Researcher: The target is a TetR family transcriptional regulator from Pseudomonadota.

Target sequence: MAVEDDGLRADARANRDRILEVARKALTADPETPLSAIGKAAGVGQGTLYRHFPTREALALAIYRKEISAVAALASTLLQEHPPLEAFRLWCAQLAESSAMKRGVAKLLQGATSEHDEREAYQQMVLAVHSLIAACQASGAIDRGANADDVLMLLGVLWQIPSHPGRDAQAARIISLIFRGLGAKD

Starting minibinder: DESRSRRRIFRIFERVLDYLRANGFVSDPAVEFLLKILENNGDGLTDDDRFEIFRIFFRYFFFRV

Folding the sequences together gives this model.
């Protein structure tokens, strides 16, 4: 009974996660992808998909919230696995990689997000940046005067980098400029 | 202190925007205007005003193209 219950919950989480990953890829490639095509690609019936995501806008918001939550959660994982400055650099690189997802769903989000959604995402991200900054400051890796709100605003430019062959190099140069400004000590 | 750190961060932000413009990024004038407000008036803003300005930046960079 308990094992079967856990298996059913795991299947439901896997099903929802598969839908979101299929949708993220599809909408990143073509924001006009219909829900029916996403359901087919995810191997779920239209009724199951509609019950989870009644509109493309609801699906886009779910994709976006999942991405923000994953990037925010990555901060603690990286701090457990790396020295603080390296964790912060790796986190910034992952933030830059998330920009493709944002561009894929941004138009759908423009009428679908409430002030509450924006505040929730902001709070998660500023807490993540605060933990990275605090760890770096405690180890002496960056200057003590940096504030998480200001740094998050500065990091937002990483999500404005257009998709093009030189994007990774451009992101790395911008991250380097930001870290130099924070007083990073390699 | 926090005011000196903020001014330095905002100068870096301007350099980053200049770099992006030189490489094809089209910056929104509203974002540049809000950055100047924060640079010139940051310590004089209430916590609520600061939050609203940062929320607009966050929405612009993280929710919009």

Every structure and outcome here is a computed prediction, not a laboratory measurement.

What is the predicted binding outcome of changing the binder's Ile12 to Leu, Arg50 to Glu and Phe58 to Trp? The starting design has no reliable placement, so its contacts are unknown.

Modeller: A reduction. These substitutions in helices 1 and 3 leave the placement uncertain, so contacts cannot explain the loss. The starting design remains the parent, the best design so far.

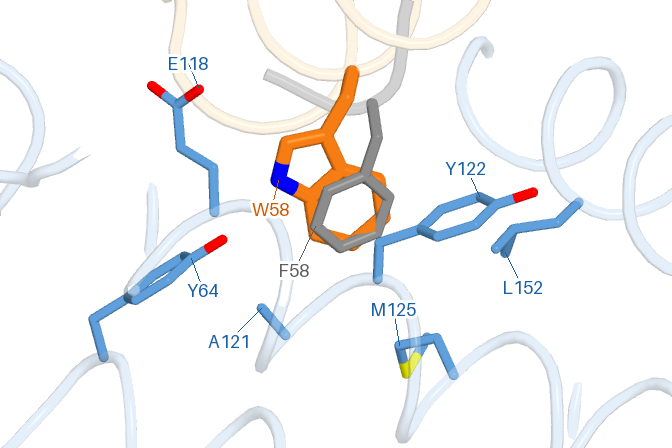
Binder Phe58 to Trp near target Tyr64, Tyr122 and Met125, with the old side chain gray, the new one orange and target residues blue. Only one of the repeated predictions is pictured each time, with dashes for its possible hydrogen bonds; only those that persist from model to model count as bonds in the text.

Researcher: Do Arg8 to Leu and Ile12 to Ala in helix 1, with Arg64 to Ala in the tail, impair predicted binding?

Modeller: Yes, it is impaired. Again there is no dependable pose from which to read a cause.

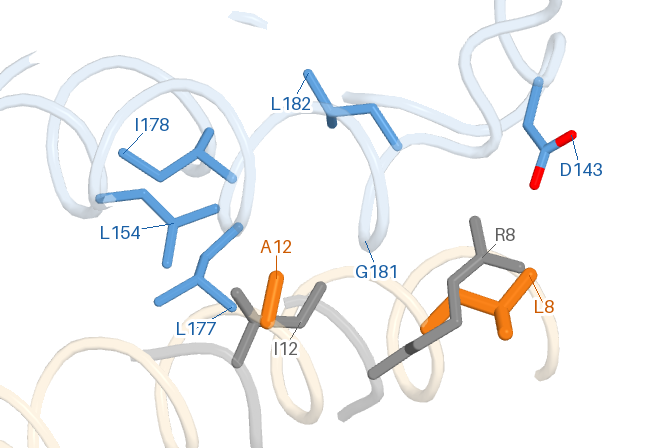
Binder Ile12 to Ala and Arg8 to Leu, with target Asp143, Leu154 and Leu177.

Researcher: Suppose someone swaps in Asn23 to Gln in helix 1, Phe25 to Tyr in the following loop and Arg50 to His in helix 3. Is that an upgrade?

Modeller: Yes, a large predicted upgrade, and this variant becomes the parent. The binder now has a defined pose. Gln23 hydrogen-bonds to target Gln170. Tyr25 rests against target Ile161, Pro162 and Gln170, with hydrogen bonds to His164 and Gln170. His50 meets target Tyr122, Asp149 and Asp150, hydrogen-bonding to the last. Tyrosine's added hydroxyl and histidine's compact polar ring plausibly suit these partly polar patches, though no substitution can be credited alone.

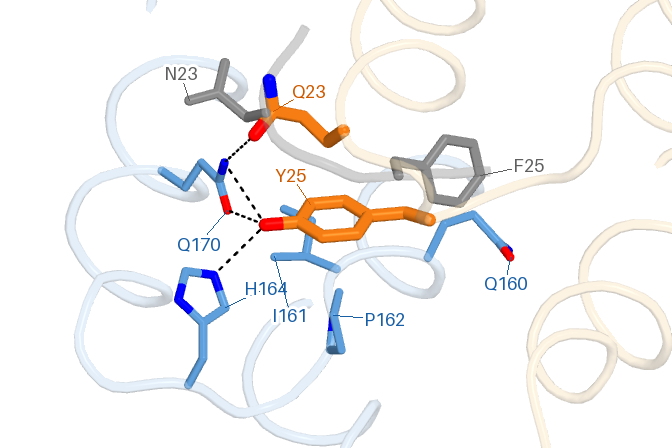
Binder Phe25 to Tyr and Asn23 to Gln, with target Pro162, His164 and Gln170.

Researcher: In helix 1, Arg6 forms a salt bridge with target Asp150, and Ile9 touches target Asp150, Leu154 and Leu182. Leu17 grazes target Val157, while Leu20 contacts target Val157 and Gln160. What comes of Arg6 to Ala, Ile9 to Val, Leu17 to Glu and Leu20 to Ala?

Modeller: A large reduction in predicted binding, with no trustworthy pose. Removing a charge pair while trimming hydrophobic side chains probably loosens this helix's hold.

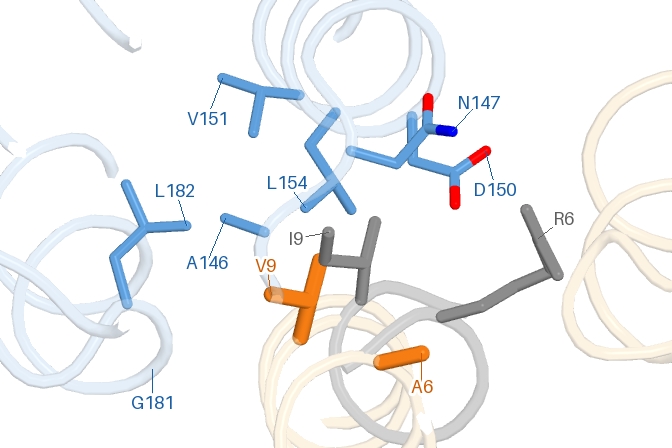
Binder Ile9 to Val and Arg6 to Ala, with target Asp150, Leu154 and Leu182.

Researcher: Do Leu20 to Glu, Arg55 to Glu and Val65 to Arg impair binding? Leu20 lies against target Val157, Arg55 in helix 3 pairs with target Glu118, and terminal Val65 has no lasting contact.

Modeller: Yes, predicted binding is badly impaired, and the placement becomes uncertain. Glu20 would bring charge to a hydrophobic contact, and Glu55 could turn attraction into repulsion.

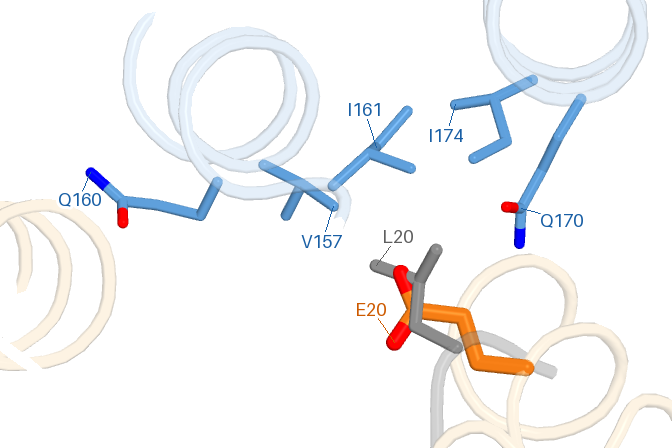
Binder Leu20 to Glu, with target Val157 and Gln160.

Researcher: Arg8 forms a salt bridge with target Asp143. In helix 3, Phe54 nestles among target Ala121, Tyr122, Met125 and Trp159, and Phe62 meets target Lys102, Ala106 and Leu109. Would Arg8 to Thr, Phe54 to Ile and Phe62 to Tyr be an upgrade?

Modeller: No, a large predicted downgrade, without a settled pose. Threonine cannot keep the salt bridge, isoleucine may underfill the ring's site, and tyrosine's hydroxyl may lack a partner.

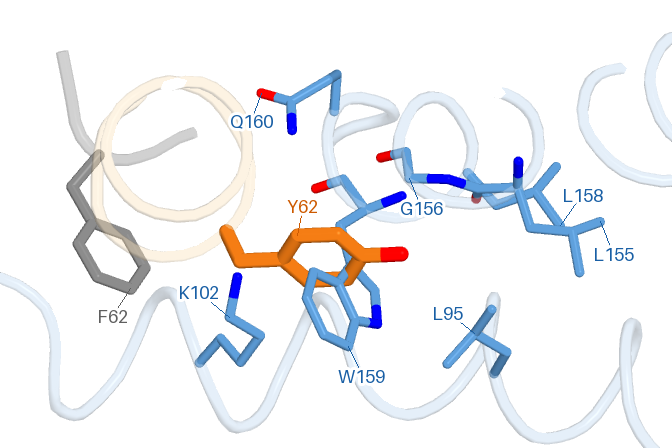
Binder Phe62 to Tyr, overlaid on the parent's pose, with target Lys102 and Trp159.

Researcher: What is the outcome of Arg8 to Thr, Arg55 to Ala and Phe57 to Leu? The arginines pair with target Asp143 and Glu118, and Phe57 in helix 3 covers target Gly156, Val157 and Gln160.

Modeller: A large reduction in computed binding. Thr8 only brushes target Gly181, Ala55 has no stable partner, and Leu57 contacts target Met153. The binder shifts, with Tyr19 losing its hydrogen bond to target Gln170 and Leu20 leaving target Val157. The lost salt bridges may help hold the parent in register.

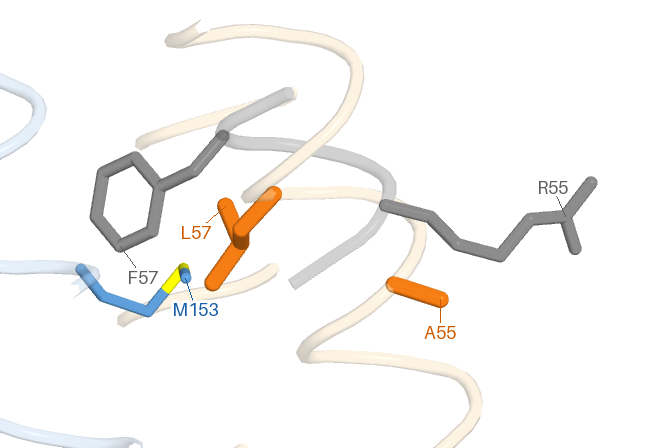
Binder Phe57 to Leu and Arg55 to Ala, with the parent overlaid on the new pose beside target Met153.

Researcher: Do Arg6 to Asn, Val26 to Gln and Phe54 to Ser hurt binding? Arg6 pairs with target Asp150, loop residue Val26 touches target Gln160, and Phe54 sits by target Met125 and Trp159.

Modeller: Yes, predicted binding falls sharply, and no clear pose emerges. Small, polar serine probably leaves the hydrophobic site unfilled, while asparagine gives up a charge pair.

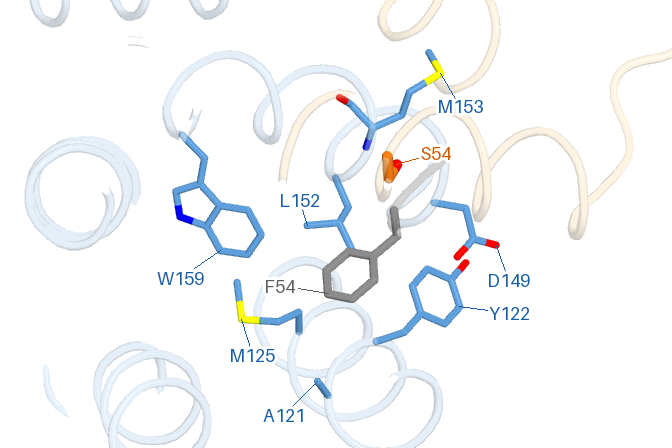
Binder Phe54 to Ser, overlaid on the parent's pose, with target Tyr122, Met125 and Trp159.

Researcher: Suppose the substitutions are Arg6 to Glu, Leu20 to Ile and Phe51 to Val. Arg6 meets target Asp150, Leu20 meets target Val157, and Phe51 in helix 3 spans target Glu115, Glu118, Arg119 and Tyr122. An upgrade?

Modeller: No, a steep predicted downgrade, and the binder cannot be placed reliably. Glu6 would face a like charge, and valine likely covers much less of the target than the ring does.

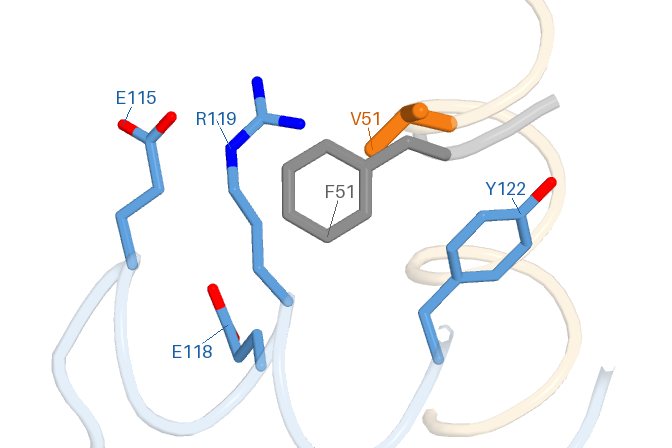
Binder Phe51 to Val, overlaid on the parent's pose, with target Glu115, Glu118, Arg119 and Tyr122.

Researcher: What results from Glu2 to Leu, Ile12 to Asn and Arg15 to Leu in helix 1? Glu2 hydrogen-bonds to target Asn147, Ile12 contacts target Leu154, Leu177 and Gly181, and Arg15 leans on target Leu177.

Modeller: A large drop in expected binding, with the pose unresolved. Polar asparagine is probably a poor match for the target's leucines, and Leu2 has no side-chain group for hydrogen bonding.

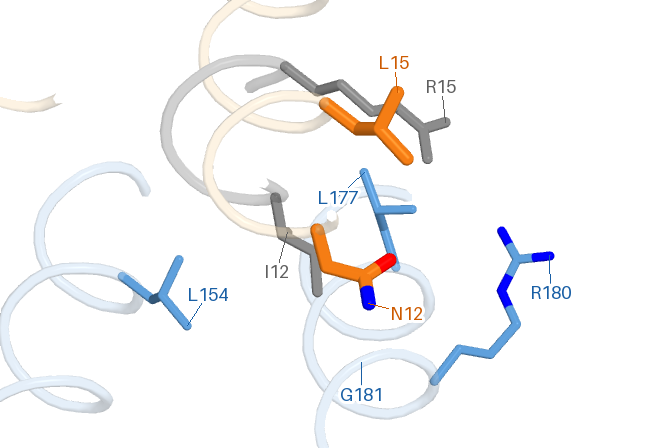
Binder Ile12 to Asn and Arg15 to Leu, with target Leu154 and Leu177.

Researcher: Phe13 in helix 1 lies on target Met153, Leu154 and Val157. Phe57 covers target Gly156, Val157 and Gln160, and Phe62 meets target Lys102, Ala106 and Leu109. Do Phe13 to Gln, Phe57 to Gln and Phe62 to Leu impair binding?

Modeller: Yes, severely in the prediction, although a pose survives. Both glutamines hydrogen-bond to the backbone of target Met153, and Leu62 moves to target Tyr64 and Met101. Binder Glu2 and Leu20 lose their respective interactions with target Asn147 and Gln160. Gln13 keeps the old ring's neighbours, but an amide may serve that hydrophobic patch poorly.

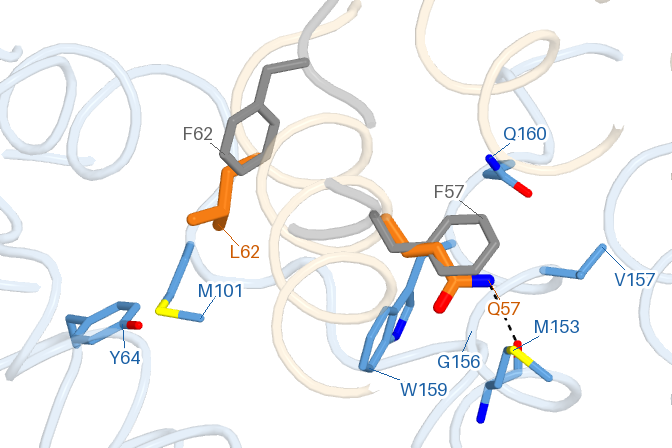
Binder Phe57 to Gln and Phe62 to Leu, with target Tyr64, Met101 and Met153.

Researcher: Would Tyr25 to Leu, Phe51 to Tyr and Phe62 to Ile be a step up? Tyr25 hydrogen-bonds to target His164 and Gln170, Phe51 rests by target Glu118 and Tyr122, and Phe62 by target Ala106.

Modeller: No, a large step down in modelled binding, with no convincing placement. Leucine cannot reproduce the tyrosine hydroxyl's bonds, a plausible cause, though the other substitutions may contribute.

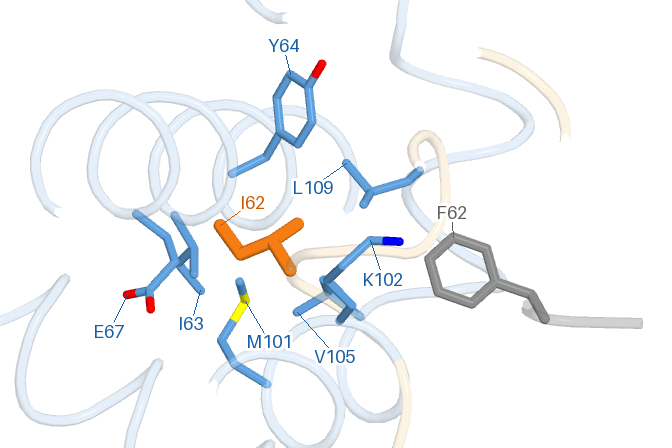
Binder Phe62 to Ile, overlaid on the parent's pose, with target Tyr64, Lys102 and Leu109.

Researcher: What is the outcome of Tyr25 to Phe, Asp47 to Phe and His50 to Ile? Tyr25 bonds to target His164 and Gln170, and His50 to target Asp150. Asp47 in helix 3 sits near the similarly charged target Asp149.

Modeller: A large predicted reduction, and the pose becomes doubtful. Losing hydrogen-bonding groups at positions 25 and 50 probably outweighs any relief of repulsion.

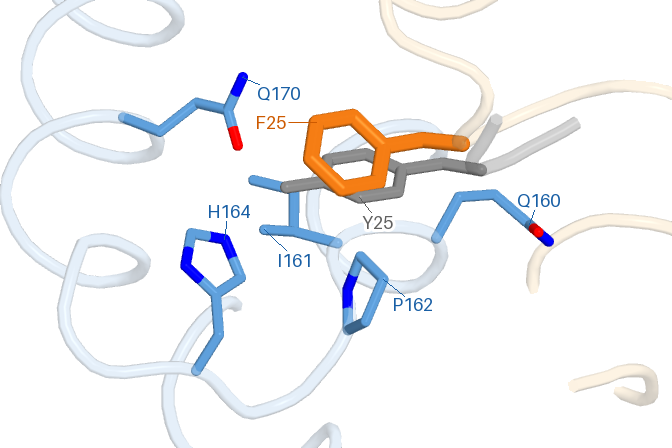
Binder Tyr25 to Phe, with target Pro162, His164 and Gln170.

Researcher: Do Phe57 to Gln, Phe58 to Gln and Phe62 to Leu impair binding? Phe58 contacts target Tyr64 and Trp159, while Phe57 lies over target Gly156 and Val157, and Phe62 by target Lys102 and Ala106.

Modeller: No, they improve predicted binding, and this variant becomes the parent. Gln57 hydrogen-bonds to the backbone of target Met153. Gln58 bonds to target Tyr64 while still touching Trp159, and Leu62 meets target Lys102. The amides seem to satisfy polar groups that phenyl rings cannot. The earlier variant sharing Gln57 and Leu62 replaces Phe13 instead of Phe58, suggesting that glutamine suits position 58 much better than position 13.

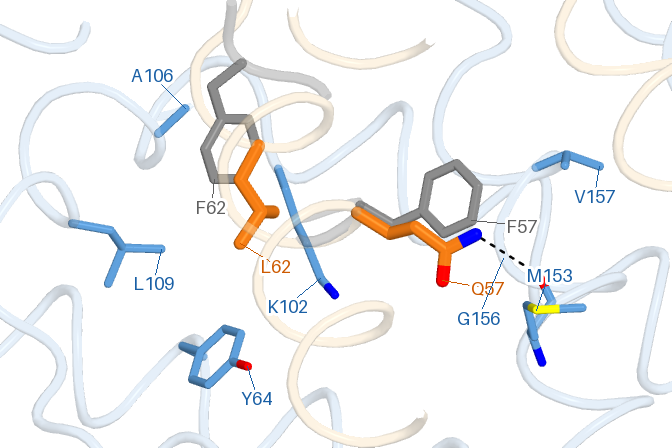
Binder Phe57 to Gln and Phe62 to Leu, with target Lys102, Met153 and Gly156.

Researcher: Suppose someone swaps in Ile12 to Leu, Arg15 to Glu and Val26 to Ile. Ile12 touches target Leu154, Leu177 and Gly181, Arg15 touches target Leu177, and Val26 target Gln160. Is that an upgrade?

Modeller: No, the prediction is more of a wash, so the parent stays. Leu12 contacts target Leu154, Leu177 and Ile178, but Glu15 has no persistent contact and Ile26 only skims target Gln160. Small gains and losses may cancel.

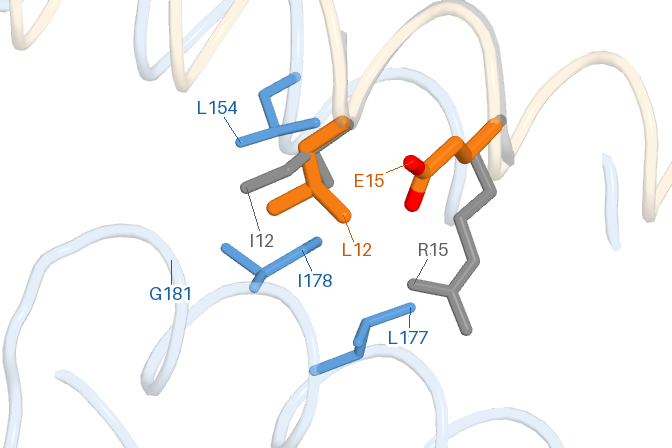
Binder Ile12 to Leu and Arg15 to Glu, with target Leu154, Leu177 and Ile178.

Researcher: What comes of Ile12 to Leu, Asn41 to Ala, Asp48 to Glu and Phe61 to Ala? Ile12 sits against the same target leucines, and Asn41 in helix 2 has no regular target partner. In helix 3, Asp48 hardly reaches target Arg119, and Phe61 contacts target Trp159 and Gln160.

Modeller: An improvement in predicted binding, and the substitutions are all kept. Glu48 forms a salt bridge with target Arg119, Leu12 again reaches target Ile178, Ala61 retains contact with target Trp159, and Ala41 stays off the interface. Glutamate's extra reach is a plausible reason, though it is not isolated.

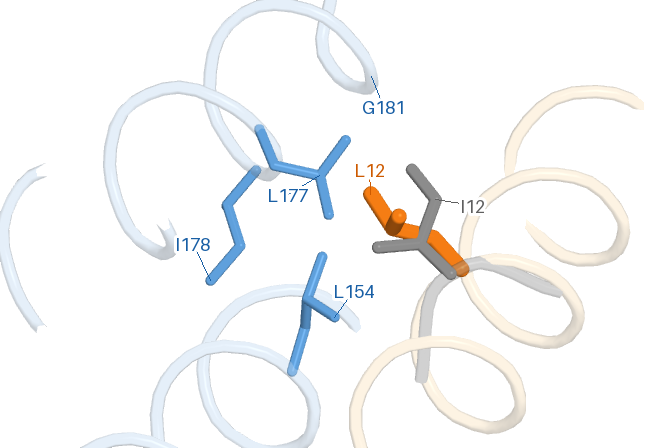
Binder Ile12 to Leu, with target Leu154, Leu177 and Ile178.

Researcher: Which design is best overall?

Modeller: That last variant, which has a confidently modelled interface and is predicted to bind far better than the start. It carries Ile12 to Leu, Asn23 to Gln, Phe25 to Tyr, Asn41 to Ala, Asp48 to Glu, Arg50 to His, Phe57 to Gln, Phe58 to Gln, Phe61 to Ala and Phe62 to Leu.

Final sequence: DESRSRRRIFRLFERVLDYLRAQGYVSDPAVEFLLKILENAGDGLTDEDHFEIFRIQQRYALFRV

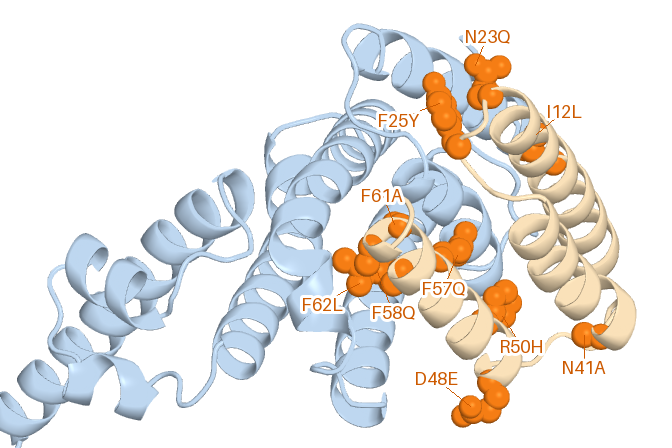
The final complex, with the target pale blue, the binder pale orange and side chains that differ from the start as orange spheres.

Researcher: What does this target want from a binder?

Modeller: The substitutions come in groups, so individual preferences are inferences. The predictions favor hydrophobic side chains at binder positions 9, 12, 13 and 20, along the target surface around Leu154, Val157 and Leu177, and phenyl rings at 51 and 54, around target Tyr122.

They favor hydrogen-bonding side chains where the target offers partners: Tyr25 for target His164 and Gln170, His50 for target Asp150, Gln57 for the backbone of target Met153, and Gln58 for target Tyr64. Complementary charges complete the interface, with binder Arg6, Arg8 and Arg55 facing target Asp150, Asp143 and Glu118, and binder Glu48 facing target Arg119.

Binder positions 61 and 62 can manage without rings. The predictions argue against shrinking the hydrophobic core or making it polar, removing the hydrogen-bonding groups at 25 and 50, and neutralizing or reversing the paired arginines.